The starting design is a 113-residue nanobody against a Trichomonas vaginalis protein containing a bacteriophage T5 Orf172 DNA-binding domain.

Target: MISVRFYGTTAYLIDKSLIPIVLLWLDPVVGYNFITYGSFDSERCSEGLLYIVQKPKDFNTKRYKIGRTYNITQRYDSTVNRVKVVFVNDMRAAETELLEKFEKMYGAPTKGKETFEVDEIDKAIKLFDEVAEKYM

Starting nanobody: QVQLVESGGGLVQPGRSLRLSCAASGYTYYNNLMAWYRQAPGKQRELVASINIEGGIYYADSVKGRFTISRDNGKNTVYLQMNSLKPEDTAVYYCNVNPPSYWGQGTQVTVSS

Structure prediction before any mutation:
């Protein structure tokens, strides 16, 4: 028997297979996506990964991609350089602030992408860490 | 001071093999990518192969199945095993580590009859 506590309410579960049902009760979109895909829906779940990556086509350039994801290995294959990846409690808010600050510092990204021309990557990593810390 | 030192280049006949090595001293960023590039006369420098700290590998299509990249993370050293060499593999081969990007001086590989 498993007990789950949420907002001061305790539920007693006979089996771990009931966890998706409890998630449906707490947040139906999150619970539905967990049952369907084995993960939380990005629109409702706030937790996730914030990243700086570089794809092979951009190696040895100043172009870096900034973003958020629930699963970095599913989002990007193993050929990608994962310069920085951190877990944050509110990845949408964290990404929004990060993109705003990168745009101020490095100019507008490419249309439809979060790719920036970064002059000094160690300064960009420092900025990334400063933003991410607010949402840890 | 970061220094990259390549070795292992030379002149070989088509179909033969060479093994390149590159040690990166003074480089300290953990989440790094080590790579081999090459530049033939009159051409732009091109990515041949890369390997990240987790061991994830990329190969250019022109070398897949013939070249093997590997790294020793304890020595900050990257290797390129080049098998079944062709005349079109003739180039200066450069070692690279990133970020930030640092380059070696290059080692000449010549594949000729």
């Amino acid at each position: 028997m498993i007990s789950v506590r949420f907002y001061g309410t305790t539920a007693y579960l006979i089996d771990k297979s009931l966890i998706p049902i409890v998630l449906l009760w707490l947040d139906p979109v999150v619970g539905y996506n967990f049952i369907t895909y084995g993960s939380f829906d990005s629109e409702r779940c706030s937790e996730g990964l914030l990243y700086i990556v570089q794809k092979p086509k951009d190696f040895n350039t100043k172009r870096y991609k900034i973003g958020r994801t629930y699963n970095i290995t599913q989002r990007y294959d193993s050929t990608v350089n994962r310069v920085k990846v951190v877990f944050v409690n509110d990845m949408r808010a964290a990404e929004t602030e990060l993109l705003e600050k990168f745009e101020k510092m490095y100019g507008a990204p490419t249309k439809g992408k979060e790719t920036f021309e970064v002059d000094e990557i160690d300064k960009a990593i420092k900025l990334f860490d400063e933003v991410a810390e607010k949402y840890m | 001071q970061v220094q990259l030192v390549e070795s292992g280049g030379g002149l070989v006949q088509p179909g033969r093999s060479l093994r390149l090595s590159c040690a990166a001293s003074g480089y300290t960023y953990y989440n790094n990518l080590m790579a081999w590039y090459r530049q033939a006369p009159g051409k732009q420098r091109e990515l041949v192969a890369s390997i990240n700290i987790e061991g994830g590998i990329y190969y250019a299509d022109s070398v897949k199945g013939r070249f093997t990249i590997s790294r020793d993370n304890g020595k900050n050293t990257v290797y390129l095993q080049m098998n079944s060499l062709k005349p079109e593999d003739t180039a200066v081969y450069y070692c690279n580590v990133n970020p930030p990007s640092y380059w070696g001086q290059g080692t000449q590989v010549t594949v000729s009859s």

Residues are numbered sequentially along each chain, not by an antibody scheme. All structures and binding effects here come from computation rather than experiment.

The nanobody's L33, L47 and S50 gather around F59 in a target loop, while its Y37, S101 and W103 meet the neighboring N60. In CDR2, N52 hydrogen bonds to another target loop, and Y58 rests on target P56 and T79. In CDR1, Y29 bonds to the backbone of target V83 and touches I125, while P99 in CDR3 lies against target V83 and I121.

Each design is made from the best one so far, called the parent, and compared with it. Substitutions are always in the nanobody.

## Design 1

N52 hydrogen bonds to the backbone of target S78 and V80. What does N52R do?

Result: It is expected to reduce affinity sharply, and no reliable pose emerges. Arginine is probably too long to make these close backbone bonds.

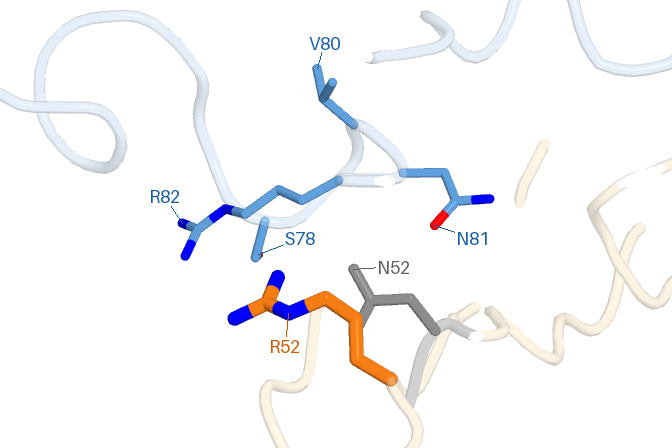
N52R beside target S78, V80, N81 and R82, with the old side chain gray, the new one orange and target residues blue. Dashes in these pictures mark polar contacts in a single prediction; a bond that most other predictions lack is treated as absent in the text.

## Design 2

Leucine is close to asparagine in size. How does N52L fare against the same target backbone?

Result: A large drop in affinity is expected, with no dependable binding position. Leucine's side chain cannot hydrogen bond, which suggests that polarity matters here.

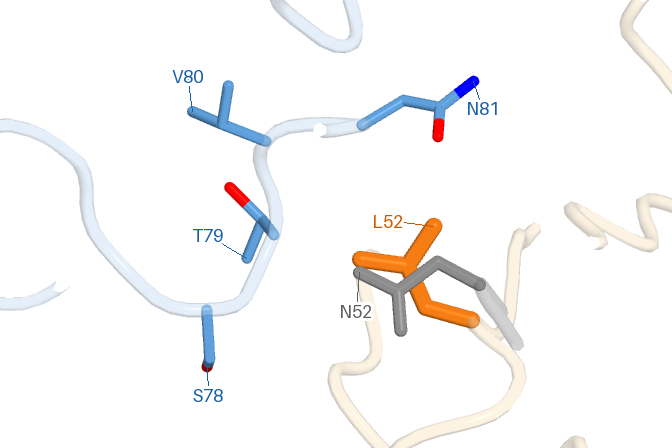
N52L with target S78, T79, V80 and N81.

## Design 3

G56 in CDR2 only grazes target S78. What follows from G56H?

Result: Affinity is expected to fall steeply, and the model cannot place the nanobody with confidence. The ring may crowd the target, or the CDR2 turn may need glycine's flexibility.

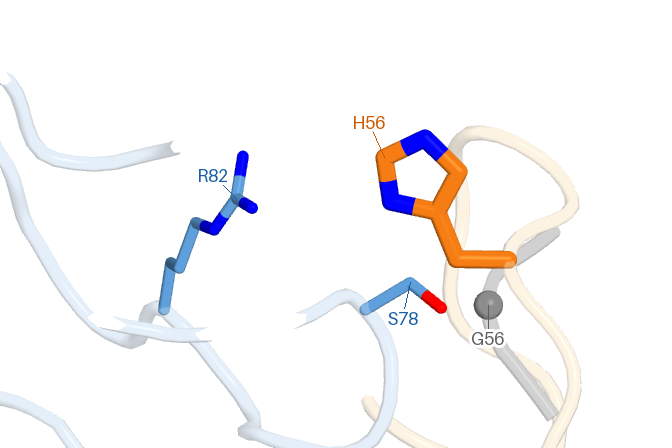
G56H near target S78 and R82.

## Design 4

N31 in CDR1 lightly brushes target N81, R82 and V83. What is the effect of N31G?

Result: The substitution is expected to reduce affinity. G31 makes no consistent target contact, and the nanobody's Y29 loses its hold on target V83 and I125. Asparagine may help position CDR1.

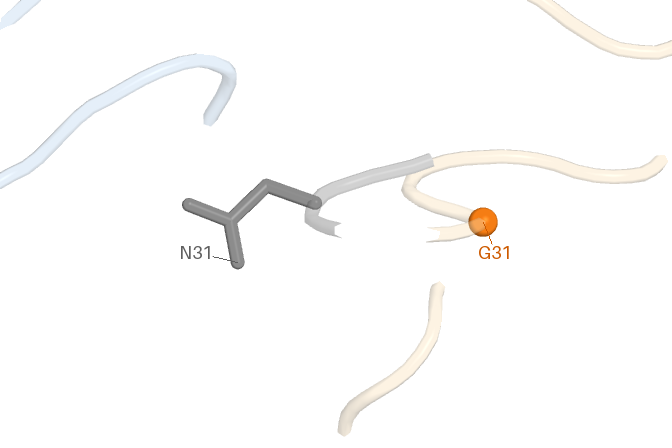
N31G, with the parent overlaid on the new pose and no target residue near enough to draw.

## Design 5

S50 sits against target F59. What happens with the much larger side chain of S50W?

Result: Lower affinity is expected. W50 touches target F59 and T79, and the nanobody's P100 reaches target I121. However, N52 loses its bond to target V80, L47 leaves F59, and Y58 leaves P56. The bulky ring probably displaces its neighbors.

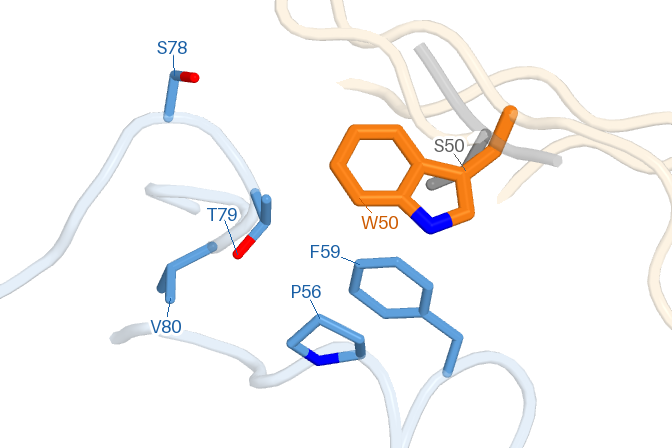
S50W among target P56, F59, S78, T79 and V80.

## Design 6

L33 lies against target F59 and N81, while N96 in CDR3 scarcely reaches target N60. How do L33I and N96K perform together?

Result: The pair is expected to reduce affinity greatly and gives no trustworthy pose. Either isoleucine's branching or lysine's length and charge could be responsible, and this design cannot separate them.

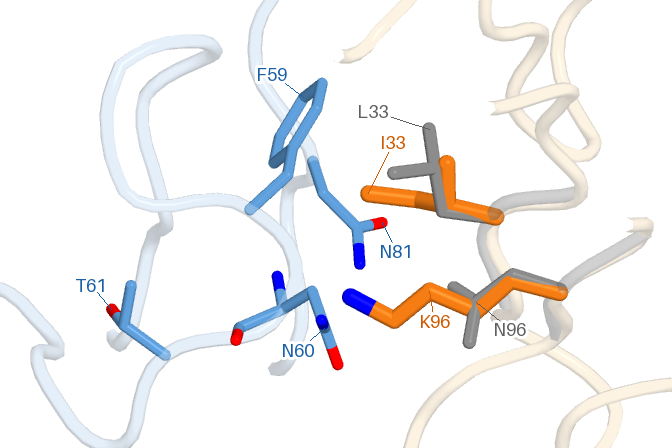
L33I and N96K overlaid on the parent's pose, with target F59, N60, T61 and N81.

## Design 7

Valine adds only modest bulk where S50 meets target F59. What does S50V do?

Result: It is expected to reduce affinity. V50 still touches F59, and the nanobody's E54 gains a salt bridge to target R82. But L47, Y58 and S101 lose contacts with target F59, T79 and N60, respectively. Even a small enlargement may shift the fit.

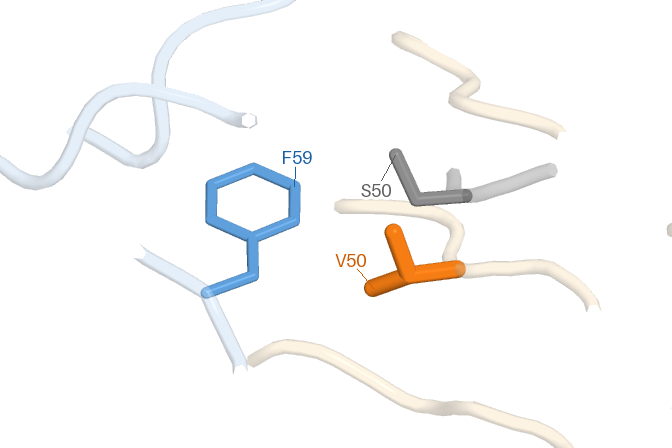
S50V against target F59.

## Design 8

G56T puts a small polar side chain where glycine skims target S78. How does it compare with the parent?

Result: Affinity is expected to be much lower, and the pose is uncertain. Threonine branches near the backbone and may be a poor match for a turn shaped by glycine.

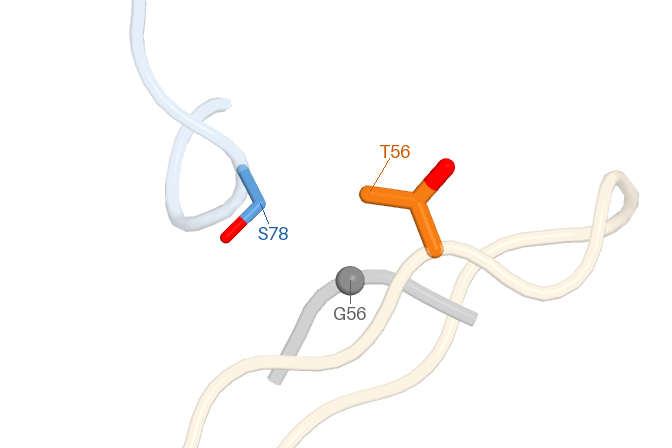
G56T next to target S78.

## Design 9

What about G56Y, which offers an aromatic ring at that same faint contact with target S78?

Result: Again a severe loss of affinity is expected, with no convincing pose. Three different side chains now fare similarly, pointing to a need for glycine itself.

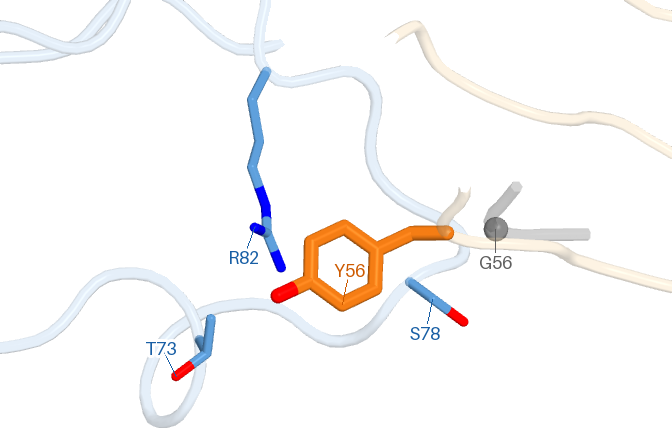
G56Y with target T73, S78 and R82.

## Design 10

N31 sits at the edge of target residues 81 to 83, and N52 bonds to the backbone of target S78 and V80. What comes of combining N31R and N52W?

Result: Together they are expected to reduce affinity drastically, leaving no reliable pose. Tryptophan probably overfills position 52, although the effect of either substitution alone is unknown.

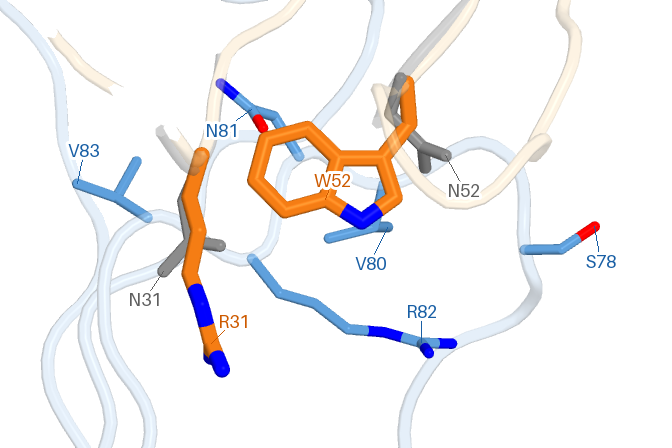
N31R and N52W overlaid on the parent's pose, with target S78, V80, N81, R82 and V83.

## Design 11

N31S keeps a polar group where asparagine brushes target N81, R82 and V83. What is the outcome?

Result: A decrease in affinity is expected. S31 has no stable target contact. The nanobody's N32 bonds to the V83 backbone and E54 pairs with R82, but Y29 again lets go of target V83 and I125. Polarity alone seems insufficient to hold CDR1 in place.

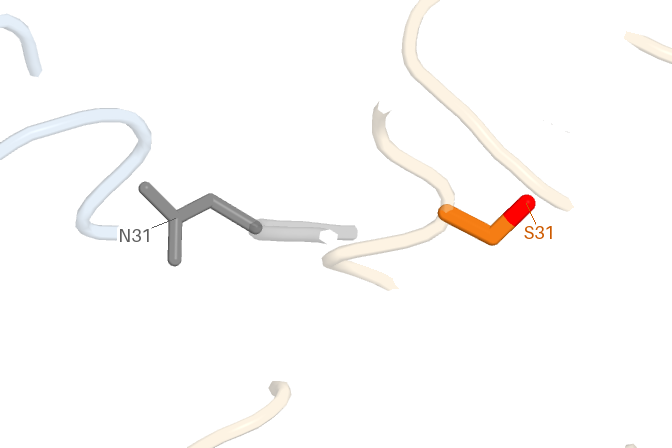
N31S, with the parent overlaid on the new pose and no target residue within drawing range.

## Design 12

I57 barely meets target S78 and T79, while Y58 rests on target P56 and T79. What do I57A and Y58F do together?

Result: They are expected to enhance affinity, and this design becomes the parent. F58 keeps tyrosine's packing, so the hydroxyl appears dispensable. A57 only grazes T79, and L47 loses contact with target F59. These contacts do not explain the gain, and neither substitution can be credited alone.

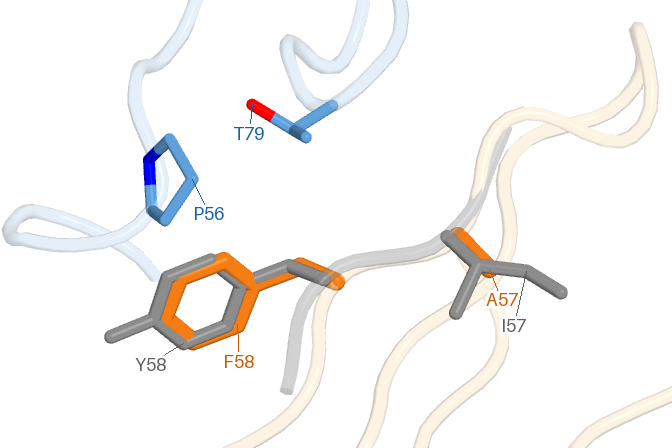
I57A and Y58F with target P56 and T79.

## Design 13

S50 still touches target F59 in the new parent. How does S50W fare alongside A57 and F58?

Result: Here it is expected to reduce affinity substantially. W50 again touches target F59 and T79, while P99 and S101 gain packing on target Y64 and N60. Yet N52 loses its bond to V80 and F58 leaves P56, which again suggests crowding.

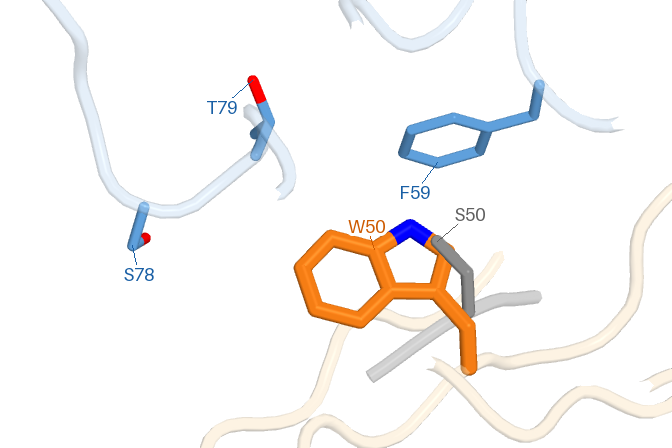
S50W with target F59, S78 and T79.

## Design 14

S101 in CDR3 hydrogen bonds to target N60. What does the extra methyl group of S101T bring?

Result: Affinity is expected to decline. T101 keeps the bond and also packs against N60, the nanobody's N98 bonds to N60, and E54 pairs with target R82. These added contacts leave the decline unexplained.

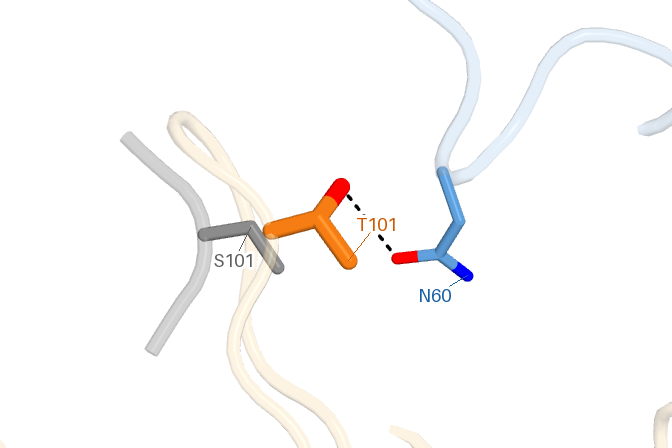
S101T beside target N60.

## Design 15

In the current parent, N31 touches target V83 and hydrogen bonds to its backbone. What does N31W do?

Result: A major reduction in affinity is expected, and the pose becomes unreliable. Tryptophan probably cannot fit against this strand as the compact amide does.

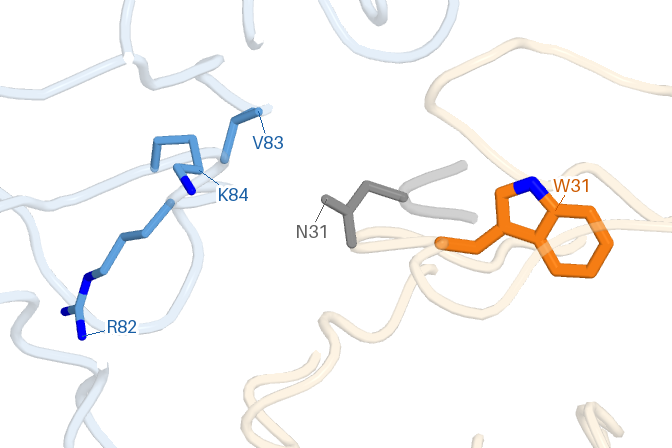
N31W near target R82, V83 and K84.

## Design 16

L33 contacts target F59 and N81. How does L33P change things?

Result: It is expected to reduce affinity heavily, with no credible pose. Proline has less reach and lacks a backbone NH, so it may both remove packing and distort the end of CDR1.

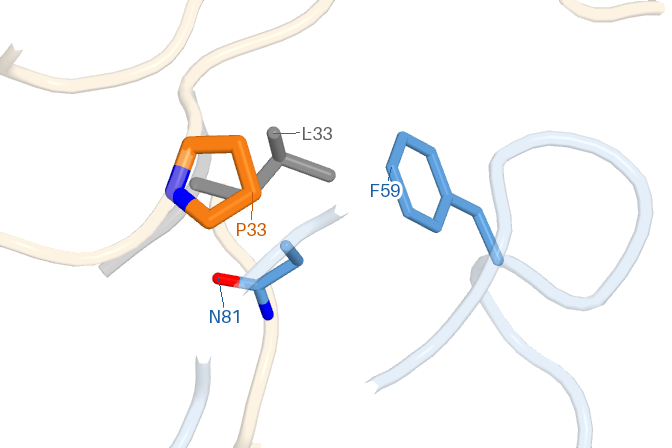
L33P with target F59 and N81.

## Design 17

N52 still bonds to the backbone of target S78 and V80. What is the effect of N52T?

Result: This substitution is expected to enhance affinity and is carried forward. T52 keeps the S78 bond, gives up the V80 bond and packs against target T79, while E54 forms a salt bridge with target R82. The nanobody's N31 loses its bond to V83, and Y37 and N96 lose bonds they made to N60 in the parent. Threonine probably suits this spot by combining a short reach, a hydroxyl and a methyl for packing.

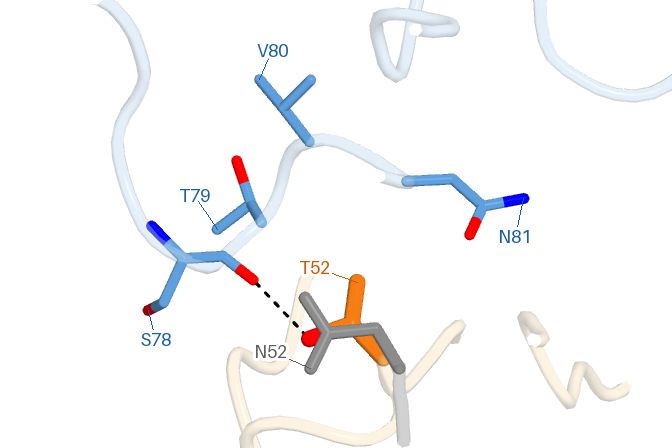
N52T among target S78, T79, V80 and N81.

## Design 18

With T52 in place, L33 still lies against target F59 and N81. What does L33Y do?

Result: Enhanced affinity is expected, and the substitution is kept. Y33 retains both contacts and hydrogen bonds to the backbone of target N60. Target N81 also gains a bond from the N31 backbone and packing from T52. The ring likely preserves leucine's packing while carrying a hydroxyl within reach of the loop.

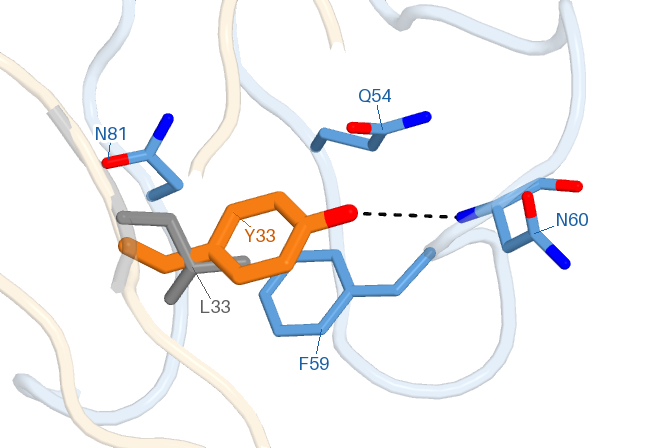
L33Y with target Q54, F59, N60 and N81.

## The final design

The best design carries L33Y, N52T, I57A and Y58F. It is expected to have much higher affinity than the starting nanobody, and its interface is predicted with confidence.

Final nanobody: QVQLVESGGGLVQPGRSLRLSCAASGYTYYNNYMAWYRQAPGKQRELVASITIEGGAFYADSVKGRFTISRDNGKNTVYLQMNSLKPEDTAVYYCNVNPPSYWGQGTQVTVSS

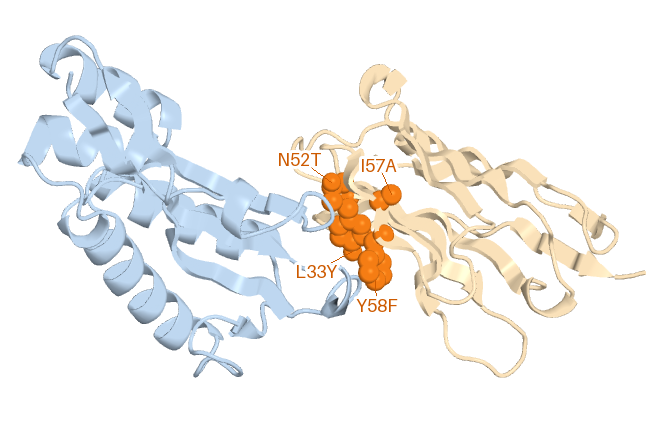
The whole final complex, with the target pale blue, the nanobody pale orange and side chains that differ from the start as orange spheres.

## What the target favors

Around target F59 and N60, the predictions favor tyrosine at nanobody position 33, which both packs and bonds to backbone, with a small serine at 50. The framework's Y37 and W103 lie against N60, and serine is preferred to threonine at 101.

Along target residues 78 to 81, they favor a short hydrogen-bonding side chain at 52, with threonine ahead of asparagine, and glycine at 56. A57 and F58 are favored as a pair, with the ring on target P56. E54 pairs with target R82, although that salt bridge also appears in designs with lower predicted affinity.

At target V83, I121 and I125, the nanobody's Y29 and P99 supply packing, and Y29 adds a bond to the V83 backbone. Asparagine at 31 appears to support this arrangement.

The predictions argue against enlarging position 50, putting arginine or leucine at 52, introducing proline at 33, or replacing N31 or G56. Here a light contact does not make a residue free to change, and added contacts do not guarantee higher predicted affinity.